Interviewer: An arginine in the middle of a beta-strand is the landmark of this site on UreE, a urease accessory protein from Dactylosporangium, and an antibody Fv is built around it. The sequences come first, each chain numbered sequentially.

Target: MLVEQIRGNLADGAWRPANTDVLRLDQWEAQKRRLRKLTDGGVDIALSLDRGTRLRDGDVLWADEGGDSIIVARLEFGEVMLVDLPRRDADGALRAAVELGHAIGDQHWPAVVKGGQVLVPVTLDREVMDSVMRSHAFTGISHRFVPGTDVIAYLAPQDADRLWGTR

Starting VH and VL: VH: EVQLVESGGGLVQPGGSLRLSCAASGFSISDDFIHWVRQAPGKGLEWVASIDPDDGTTYYADSVKGRFTISADTSKNTAYLQMNSLRAEDTAVYYCARDPISFSLKEYDGYWGQGTLVTVSS VL: DIQMTQSPSSLSASVGDRVTITCRASQSVYSPLAWYQQKPGKAPKLLIYSASNLQSGVPSRFSGSRSGTDFTLTISSLQPEDFATYYCQQYLRYPRTFGQGTKVEIK

Modelled complex:
């Protein structure tokens, strides 16, 4: 089955399928514009997407007439918590960074430090992670959650492996 | 010109082995799945095996699993079918062919080779 | 496994006749269905892919259609060169499966 364009996303709310088949993609596969792989249901799919097309979790790759049967992408590298560190010259910046590192270590969260940011994969409910960050109230530190697809292209392979445990 | 050429067929005794070759020209086999399809004398078409030469993923018909091995050498632009423990029912013309998905991307003939005969007889 | 049941097994027709060959899948195959023509002593030749798409260089008298799990190859006006055996093939799933063939003969 050749797929040259994405037909929509489950989050759009327009899809009411009776049957959903899934194409599972890891962080490497989701970056490819061309891929040949079997779905969970054994469907032989060839992706040939335009340059610059970004796959998202829940993207509808194929649908029959009427939308009763669909095939969707499932991205298995999830969201990332981005933690912005204090400016290097701010009072208490070193203390806050060390305290943040200790707290991340206490939670056993995988983390990558890149520039002025710490990247933590969402391996738990994001509300639990948000609650942990708010309870520590680190001075000069803020956090947000972004899709893994927003950051994967800028990570070295060893950093991506540290976040999602593959390679 | 897109072309596939099979070779390596012949007469072999039951329990014997043969290696078939499928030499491709006019395209890179790393871009396509390559299939082996056989046709027993006076019979229909039967799919045998497939390979994705890019990553080496293989598929086999139940009738040949454990006896046949499909492979590819992308540096030689050639696919192979190693046939072991041959039986009389393996007697057929063996074709190599490109996947019909590839046909949706190209407009020319030459998606099937002309075949090579394998005869398994005492 | 998806079984492809082709009918009729053979037919006799005259030049100029409209010929219809049917292929039924045991499960849904959606659009990944191909039709092949094979003449004696020759390799199969692709006529139709994706159920209804005519391969380049194939005469426009050939057409394919789908209704659910039923697929149809139609030759609108049979020509002398069209006397051959025709096969359908699903390529949605492994194992790849062919119909048993339909022999089209001169009446």
């Amino acid at each position: 089955m050749l797929v040259e364009q994405i037909r929509g996303n489950l989050a759009d709310g327009a899809w009411r399928p009776a049957n959903t088949d899934v194409l599972r993609l890891d962080q490497w596969e989701a970056q490819k514009r061309r891929l040949r792989k079997l779905t969970d249901g054994g469907v032989d799919i060839a992706l040939s997407l335009d340059r610059g097309t970004r796959l998202r979790d829940g993207d509808v790759l194929w649908a029959d007439e009427g939308g009763d049967s669909i095939i969707v992408a499932r991205l298995e590298f999830g969201e990332v918590m981005l933690v912005d560190l204090p400016r290097r010259d701010a009072d208490g910046a070193l203390r806050a960074a060390v305290e943040l590192g200790h707290a991340i270590g206490d939670q056993h969260w995988p983390a990558v430090v890149k520039g002025g940011q710490v990247l933590v994969p969402v391996t738990l409910d994001r509300e639990v992670m948000d609650s942990v960050m708010r309870s520590h109230a680190f001075t000069g530190i803020s956090h947000r959650f972004v899709p893994g697809t927003d950051v994967i292209a800028y990570l070295a392979p060893q950093d991506a492996d540290r976040l999602w445990g593959t390679r | 010109e897109v072309q596939l050429v099979e070779s390596g067929g012949g007469l072999v005794q039951p329990g014997g082995s043969l290696r078939l070759s499928c030499a491709a020209s006019g395209f890179s086999i790393s871009d396509d799945f390559i299939h082996w399809v056989r046709q027993a004398p006076g019979k229909g078409l039967e799919w045998v095996a497939s390979i994705d030469p890019d990553d080496g993923t293989t598929y086999y018909a139940d009738s040949v699993k454990g006896r046949f091995t499909i492979s590819a050498d992308t540096s030689k632009n050639t696919a192979y079918l190693q046939m072991n423990s041959l039986r009389a029912e393996d007697t057929a013309v063996y074709y190599c062919a490109r996947d019909p998905i590839s046909f949706s991307l190209k407009e020319y003939d030459g998606y099937w080779g002309q075949g090579t005969l394998v005869t398994v007889s005492s | 496994d998806i079984q492809m049941t082709q009918s009729p097994s053979s037919l006799s027709a005259s030049v100029g006749d409209r010929v219809t060959i049917t292929c039924r899948a045991s499960q849904s195959v959606y659009s990944p269905l191909a039709w092949y023509q094979q003449k004696p002593g020759k390799a199969p030749k692709l006529l139709i892919y994706s159920a209804s798409n005519l391969q380049s260089g194939v005469p426009s008298r050939f057409s394919g259609s789908r209704s659910g799990t039923d697929f149809t190859l139609t030759i609108s006006s049979l020509q002398p060169e069209d006397f051959a055996t025709y096969y359908c093939q699903q390529y949605l799933r492994y194992p790849r499966t062919f119909g048993q063939g339909t022999k089209v003969e001169i009446k």

Which arginine is it, and what surrounds it?

Designer: Arg36 of the target. In the starting model, VH Asp99 forms a salt bridge with it and VH Phe33 packs against it. Around it lies a mostly greasy surface, with target Met1, Leu38, Val43, Ala46 and Trp62, and one acidic neighbour, Asp44, which pairs with VL Arg96. Every structure and every verdict here comes out of a computation; nothing has been measured, so real binding remains unknown.

Interviewer: Start with VH Glu107Tyr + VL Leu92Met. Does the pair compromise recognition of the target?

Designer: Glu107, in CDR-H3, has no steady target contact. Leu92, in CDR-L3, packs on target Val43, and its backbone hydrogen-bonds with the backbone of Asp44. The prediction is no: recognition improves, and both swaps carry forward. Met92 keeps both of Leu92's contacts, while Tyr107 still touches nothing steadily. Elsewhere, VH Phe103 gains packing on target Leu47, VL Arg66 gains a salt bridge with target Asp64, and VH Ile101 loses Ala46. The contacts don't show which swap matters.

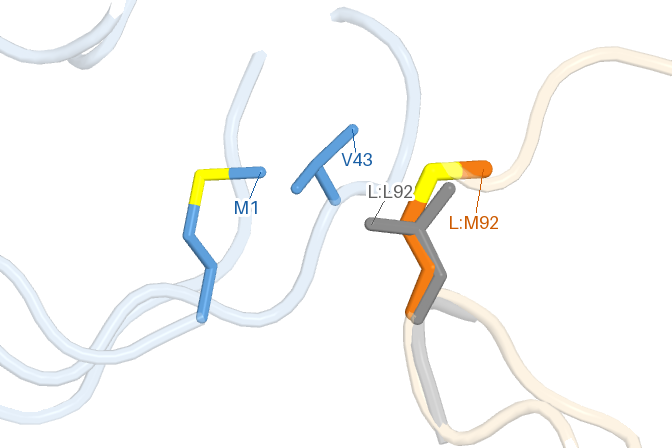
VL Leu92Met beside target residues Met1 and Val43, with the old side chain in gray, the new one in orange and the target in blue. The close-ups each come from a single predicted structure, whose polar contacts are dashed; the text goes by what most predictions agree on, which may be fewer bonds.

Interviewer: Now VL Tyr30Arg, in CDR-L1. Better binder, worse binder, or equivalent?

Designer: Tyr30 packs on target Met1, Trp62 and Ser69. The variant is predicted to be a far worse binder, so the incumbent stays. The model finds no dependable placement for Arg30. Probably a charged side chain is a poor replacement for an aromatic ring beside methionine and tryptophan.

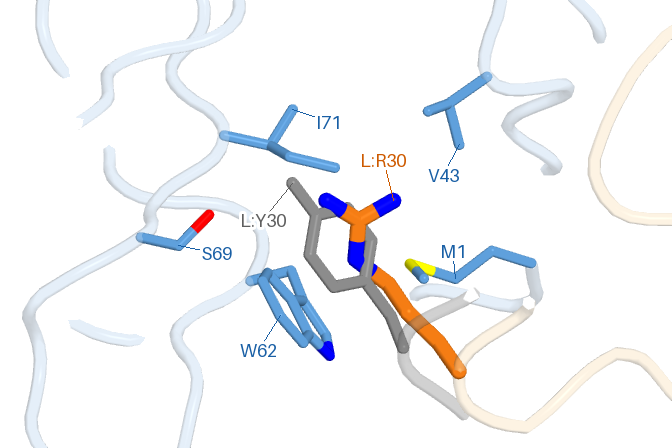
VL Tyr30Arg, drawn with target residues Met1, Val43, Trp62, Ser69 and Ile71.

Interviewer: Imagine a version that differs from the incumbent only by VH Ile101Val + Ser102Ala + Tyr108Arg. How does its affinity compare?

Designer: All three sit in CDR-H3, but only Ile101 has steady contacts, packing on target Arg36 and Asp44. Predicted affinity is lower, and the incumbent stays. Val101 merely grazes Met1, Arg36 and Ala46, and the other two positions remain without steady contacts. Valine is smaller than isoleucine, which may cost some packing, though three swaps at once leave the blame shared.

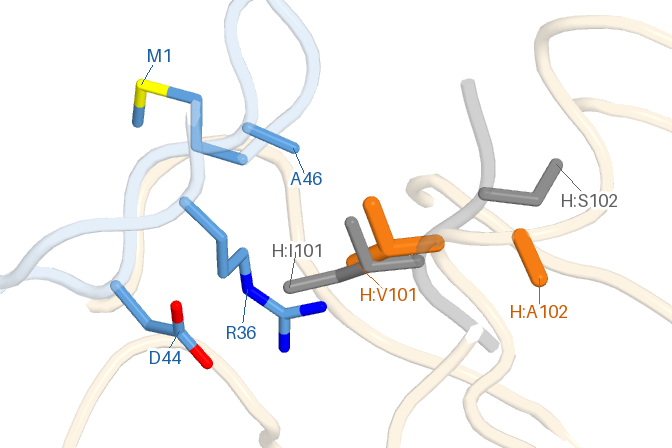
VH Ile101Val and Ser102Ala, with target residues Met1, Arg36, Asp44 and Ala46.

Interviewer: Same position, single swap: VH Ile101Leu. Favourable or unfavourable?

Designer: Ile101 still starts from its packing on target Arg36 and Asp44. The prediction is neither; the swap looks neutral, and it is not adopted. Leu101 packs on Met1, Leu2, Arg36, Asp44 and Ala46, and its backbone hydrogen-bonds to Arg36. That longer contact list brings no predicted gain. Leucine and isoleucine are equally large and greasy, which likely explains the tie.

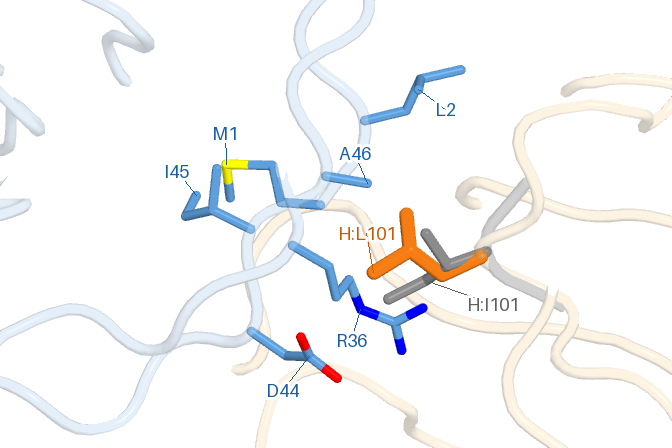
VH Ile101Leu, with target residues Met1, Leu2, Arg36, Asp44, Ile45 and Ala46.

Interviewer: Next, VH Phe33Ile, in CDR-H1. Does it compromise recognition?

Designer: Phe33 packs on target Arg36. No, recognition is predicted to improve, so Ile33 joins the incumbent. It still packs on Arg36. Meanwhile, VH Ile101 gains Ala46 and the backbone of VH Phe103 gains a hydrogen bond to target Arg34, while the VL Arg66 salt bridge disappears. Perhaps the smaller, non-aromatic side chain lets CDR-H3 settle better.

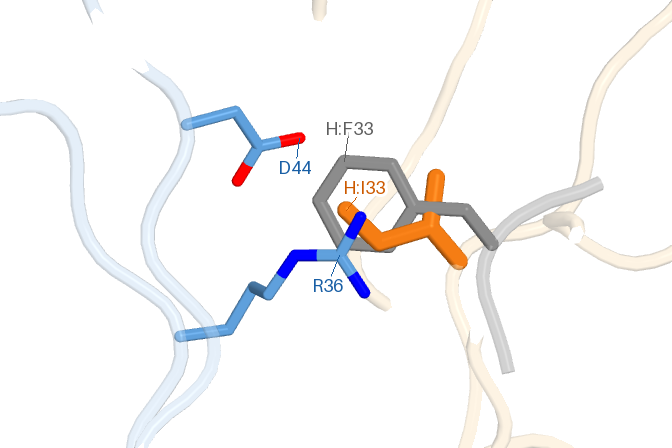
VH Phe33Ile, with target residues Arg36 and Asp44.

Interviewer: Evaluate VL Arg93Lys, in CDR-L3: better, worse, or equivalent?

Designer: Arg93's side chain hydrogen-bonds to the backbone of target Gly41. The variant is predicted to be equivalent, and the incumbent keeps its arginine. Lys93 makes the same hydrogen bond and adds packing on Gly42 and Val43. Both side chains are long and positively charged, so the exchange is presumably a mild one.

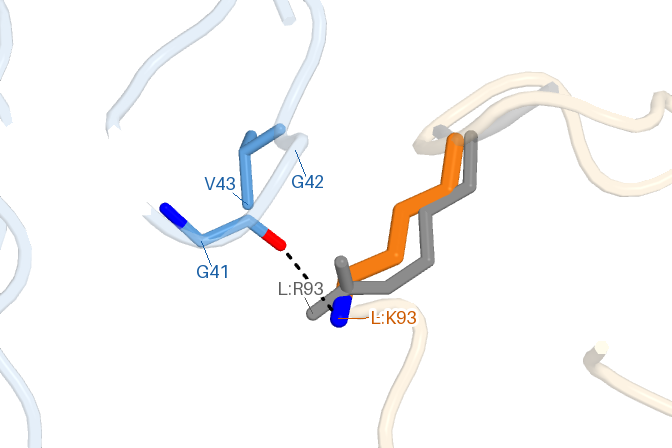
VL Arg93Lys, with target residues Gly41, Gly42 and Val43.

Interviewer: Consider VH Asp31Ser + Phe103Leu + VL Tyr94Arg as the only differences. What happens to affinity?

Designer: Asp31, in CDR-H1, has no steady contact. Phe103, in CDR-H3, packs on target Arg34, Leu35, Ala46, Leu47 and Ser48, with its backbone hydrogen-bonded to Arg34. Tyr94, in CDR-L3, packs on Leu38. Predicted affinity is far lower, and the incumbent stands. None of the new residues gets a trustworthy position. Losing the ring at 103 and placing a charge by Leu38 could each hurt, but the variant can't separate them.

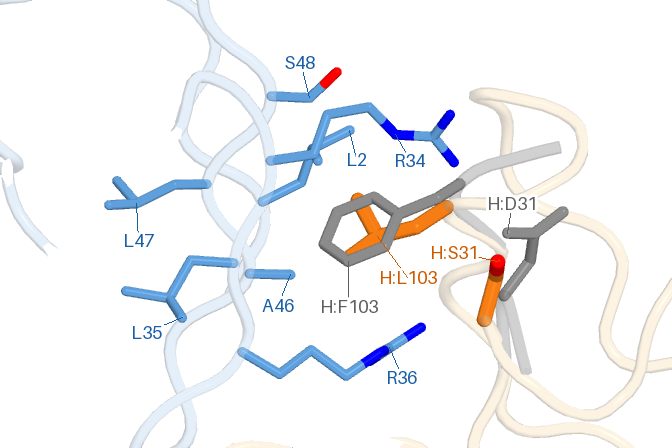
VH Phe103Leu and Asp31Ser, with target residues Leu2, Arg34, Leu35, Arg36, Ala46, Leu47 and Ser48.

Interviewer: VH Ile101Arg + VL Tyr91Ser + Tyr94Gln: favourable or unfavourable?

Designer: Ile101 now packs on target Met1, Leu2 and Ala46. Tyr91, in CDR-L3, only brushes Asp44, and Tyr94 packs on Leu38. The prediction is strongly unfavourable, and nothing carries over. The model can't place any of the three replacements with confidence. A charged residue among greasy neighbours at 101 is a likely contributor, but again the swaps arrive together.

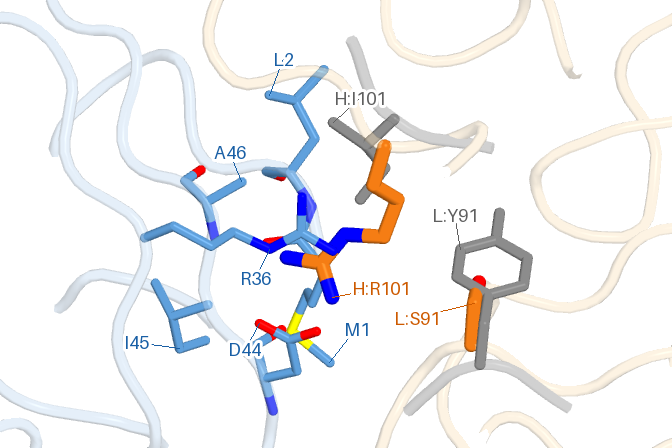
VH Ile101Arg and VL Tyr91Ser, laid onto the earlier design's pose, with target residues Met1, Leu2, Arg36, Asp44, Ile45 and Ala46.

Interviewer: Does VH Tyr107Pro + VL Arg93Lys compromise recognition?

Designer: In the incumbent, Tyr107 packs on target Leu2, and Arg93 holds the backbone of Gly41. No, recognition is predicted to be essentially unaffected, and the incumbent stays. Pro107 also packs on Leu2. Lys93 again keeps the Gly41 hydrogen bond and adds Gly42 and Val43. With the main contacts preserved, a tie is unsurprising.

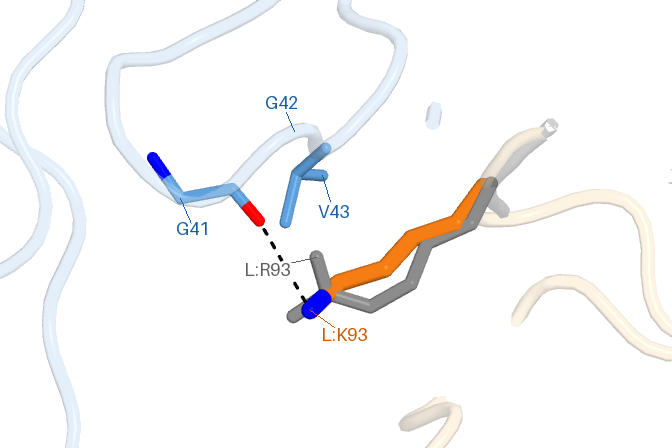
VL Arg93Lys, as part of the pair with VH Tyr107Pro, with target residues Gly41, Gly42 and Val43.

Interviewer: VL Met92Asn + Arg96Tyr, both in CDR-L3: better, worse, or equivalent?

Designer: Met92 packs on target Val43 and shares a backbone hydrogen bond with Asp44. Arg96 forms a salt bridge with Asp44, despite sitting close to the like-charged Arg36. This is predicted to be a far worse binder, so the incumbent holds. Neither new side chain has a reliable pose. Asparagine is polar where Val43 offers grease, and tyrosine lacks the positive charge that pairs with Asp44; either could be responsible.

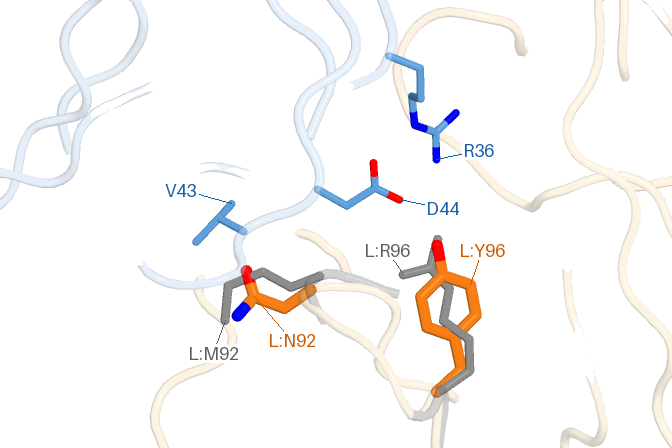
VL Met92Asn and Arg96Tyr, laid onto the earlier design's pose, with target residues Arg36, Val43 and Asp44.

Interviewer: Then change only VL Arg96Lys. How does affinity compare?

Designer: Arg96 starts with that same salt bridge to target Asp44. Predicted affinity is roughly unchanged, and the incumbent keeps arginine. Lys96 retains the salt bridge and the closeness to Arg36. Preserving the positive charge appears to be enough here.

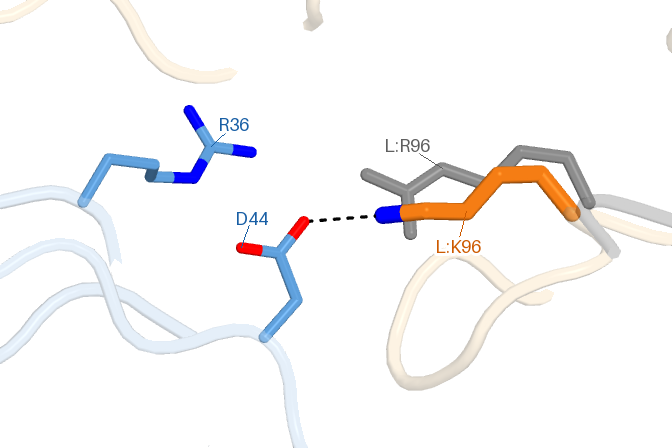
VL Arg96Lys, with target residues Arg36 and Asp44.

Interviewer: VH Tyr107Gln + VL Met92Leu: favourable or unfavourable?

Designer: Tyr107 packs on target Leu2; Met92 packs on Val43 and pairs backbone to backbone with Asp44. Neither, by prediction: the variant looks neutral and isn't adopted. Gln107 keeps Leu2 and adds a hydrogen bond to Glu4, while Leu92 reproduces Met92's contacts. The extra hydrogen bond brings no visible benefit, perhaps because it lies at the edge of the site.

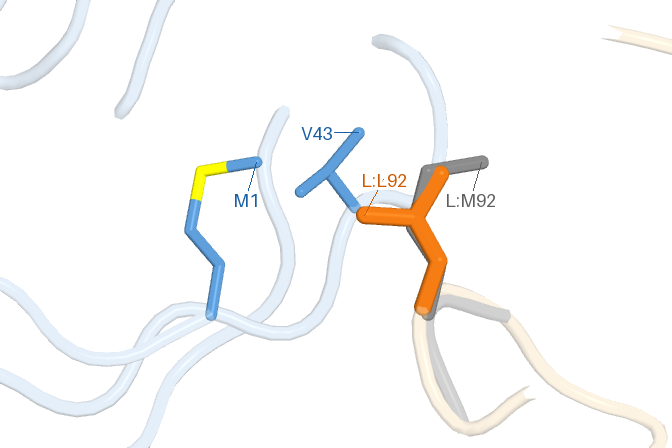
VL Met92Leu, as part of the pair with VH Tyr107Gln, with target residues Met1 and Val43.

Interviewer: Does VH Ile33Tyr + VL Met92Leu compromise recognition?

Designer: Ile33 packs on target Arg36, and Met92 has its usual Val43 and Asp44 contacts. Yes, recognition is predicted to be compromised, and the incumbent stays. Tyr33 still packs on Arg36 and Leu92 keeps its contacts, but VH Ile101 loses Leu2 and Ala46. The bulkier aromatic at 33 may disturb CDR-H3, though the pair doesn't prove it.

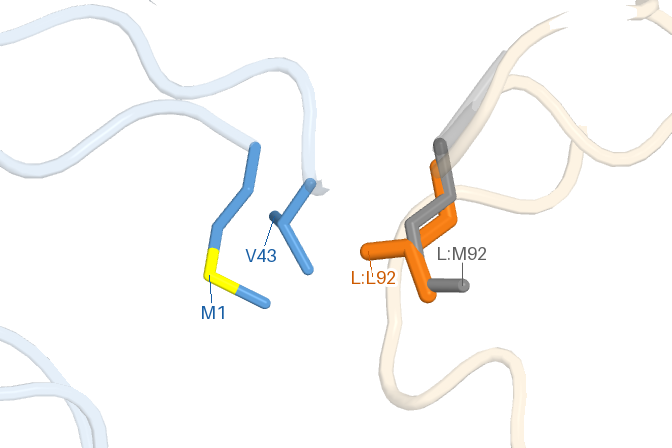
VL Met92Leu, as part of the pair with VH Ile33Tyr, with target residues Met1 and Val43.

Interviewer: Evaluate VL Tyr91Ala + Arg96Tyr.

Designer: Tyr91 barely reaches target Asp44, whereas Arg96 has its salt bridge there. The variant is predicted to be a far worse binder; the incumbent stays. Ala91 makes only marginal contact with Met1 and Asp44. Tyr96 hydrogen-bonds to Asp44, and VL Arg93 gains Gly42, but VH Ile101 loses Met1. A neutral tyrosine can't replace the salt bridge, a plausible though unisolated cause.

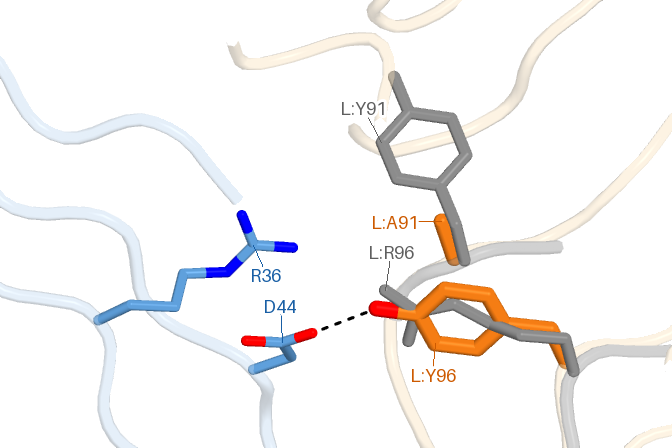
VL Arg96Tyr and Tyr91Ala, with target residues Arg36 and Asp44.

Interviewer: Suppose the only differences are VH Leu105Ser + Tyr107Asn + VL Met92Leu. Higher or lower affinity?

Designer: Leu105, in CDR-H3, touches nothing steadily. Tyr107 packs on target Leu2, and Met92 on Val43, with its backbone link to Asp44. Predicted affinity is higher, and all three swaps enter the incumbent. Ser105 and Asn107 have no steady contact, while Leu92 keeps its old contacts and adds Met1. That addition may help, but the contacts don't fully explain the gain, nor do they divide the credit.

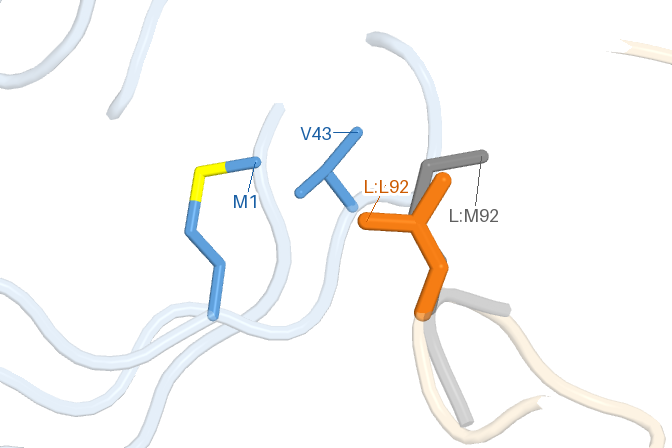
VL Met92Leu, as part of the trio with VH Leu105Ser and Tyr107Asn, with target residues Met1 and Val43.

Interviewer: And VH Ile33Phe + Tyr59Trp: favourable or unfavourable?

Designer: Ile33 packs on target Arg36, and Tyr59, in CDR-H2, packs on Leu38. The prediction is strongly unfavourable, so the incumbent remains. Neither Phe33 nor Trp59 is placed with confidence. Both are bulkier than what they replace, so crowding is a reasonable guess, but their effects can't be separated.

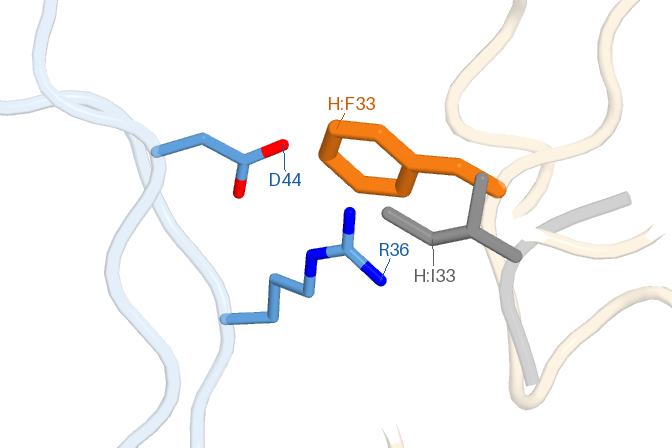
VH Ile33Phe, as part of the pair with Tyr59Trp, with target residues Arg36 and Asp44.

Interviewer: So which design finishes as the overall best?

Designer: The incumbent with VH Phe33Ile, Leu105Ser and Glu107Asn. VL position 92 is back to leucine, so VL matches the start. It is predicted to bind far better than the starting design, with moderate confidence in the modelled interface.

Final VH and VL: VH: EVQLVESGGGLVQPGGSLRLSCAASGFSISDDIIHWVRQAPGKGLEWVASIDPDDGTTYYADSVKGRFTISADTSKNTAYLQMNSLRAEDTAVYYCARDPISFSSKNYDGYWGQGTLVTVSS VL: DIQMTQSPSSLSASVGDRVTITCRASQSVYSPLAWYQQKPGKAPKLLIYSASNLQSGVPSRFSGSRSGTDFTLTISSLQPEDFATYYCQQYLRYPRTFGQGTKVEIK

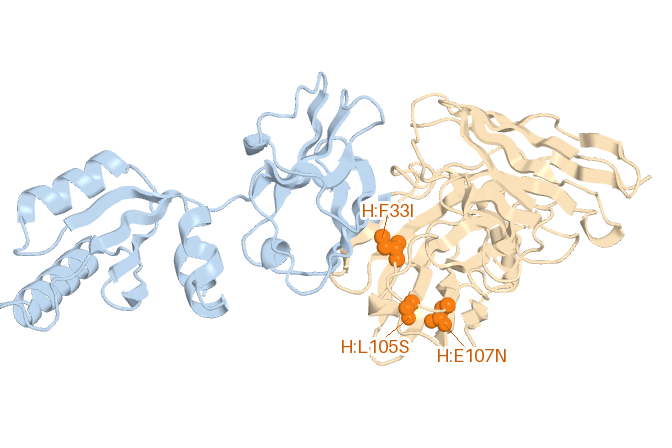
The whole final complex, with the target in pale blue, the binder in pale orange and the side chains that differ from the start as orange spheres.

Interviewer: What does this target want from a binder?

Designer: The predictions favor charge only where it has a partner. VH Asp99 answers target Arg36, though it was never varied. VL 96 should stay positive for Asp44: lysine matches arginine, while both variants with tyrosine there fall far behind, each alongside another swap. VL 93 accepts arginine or lysine to hold the backbone of Gly41.

Elsewhere, the surface wants grease and rings. VH 101 suits isoleucine or leucine; valine and arginine appear only in losing combinations. VH 33 favors isoleucine over phenylalanine, and tyrosine also looks doubtful. VL 92 works as leucine or methionine against Val43. VL Tyr30 should keep its ring beside Met1 and Trp62. VH Phe103, VH Tyr59 and VL Tyr94 are best left alone, although their replacements were only tried in company. VH 107, at the edge, is tolerant. Above all, avoid putting unpaired charge on the greasy patch, or extra bulk near Arg36.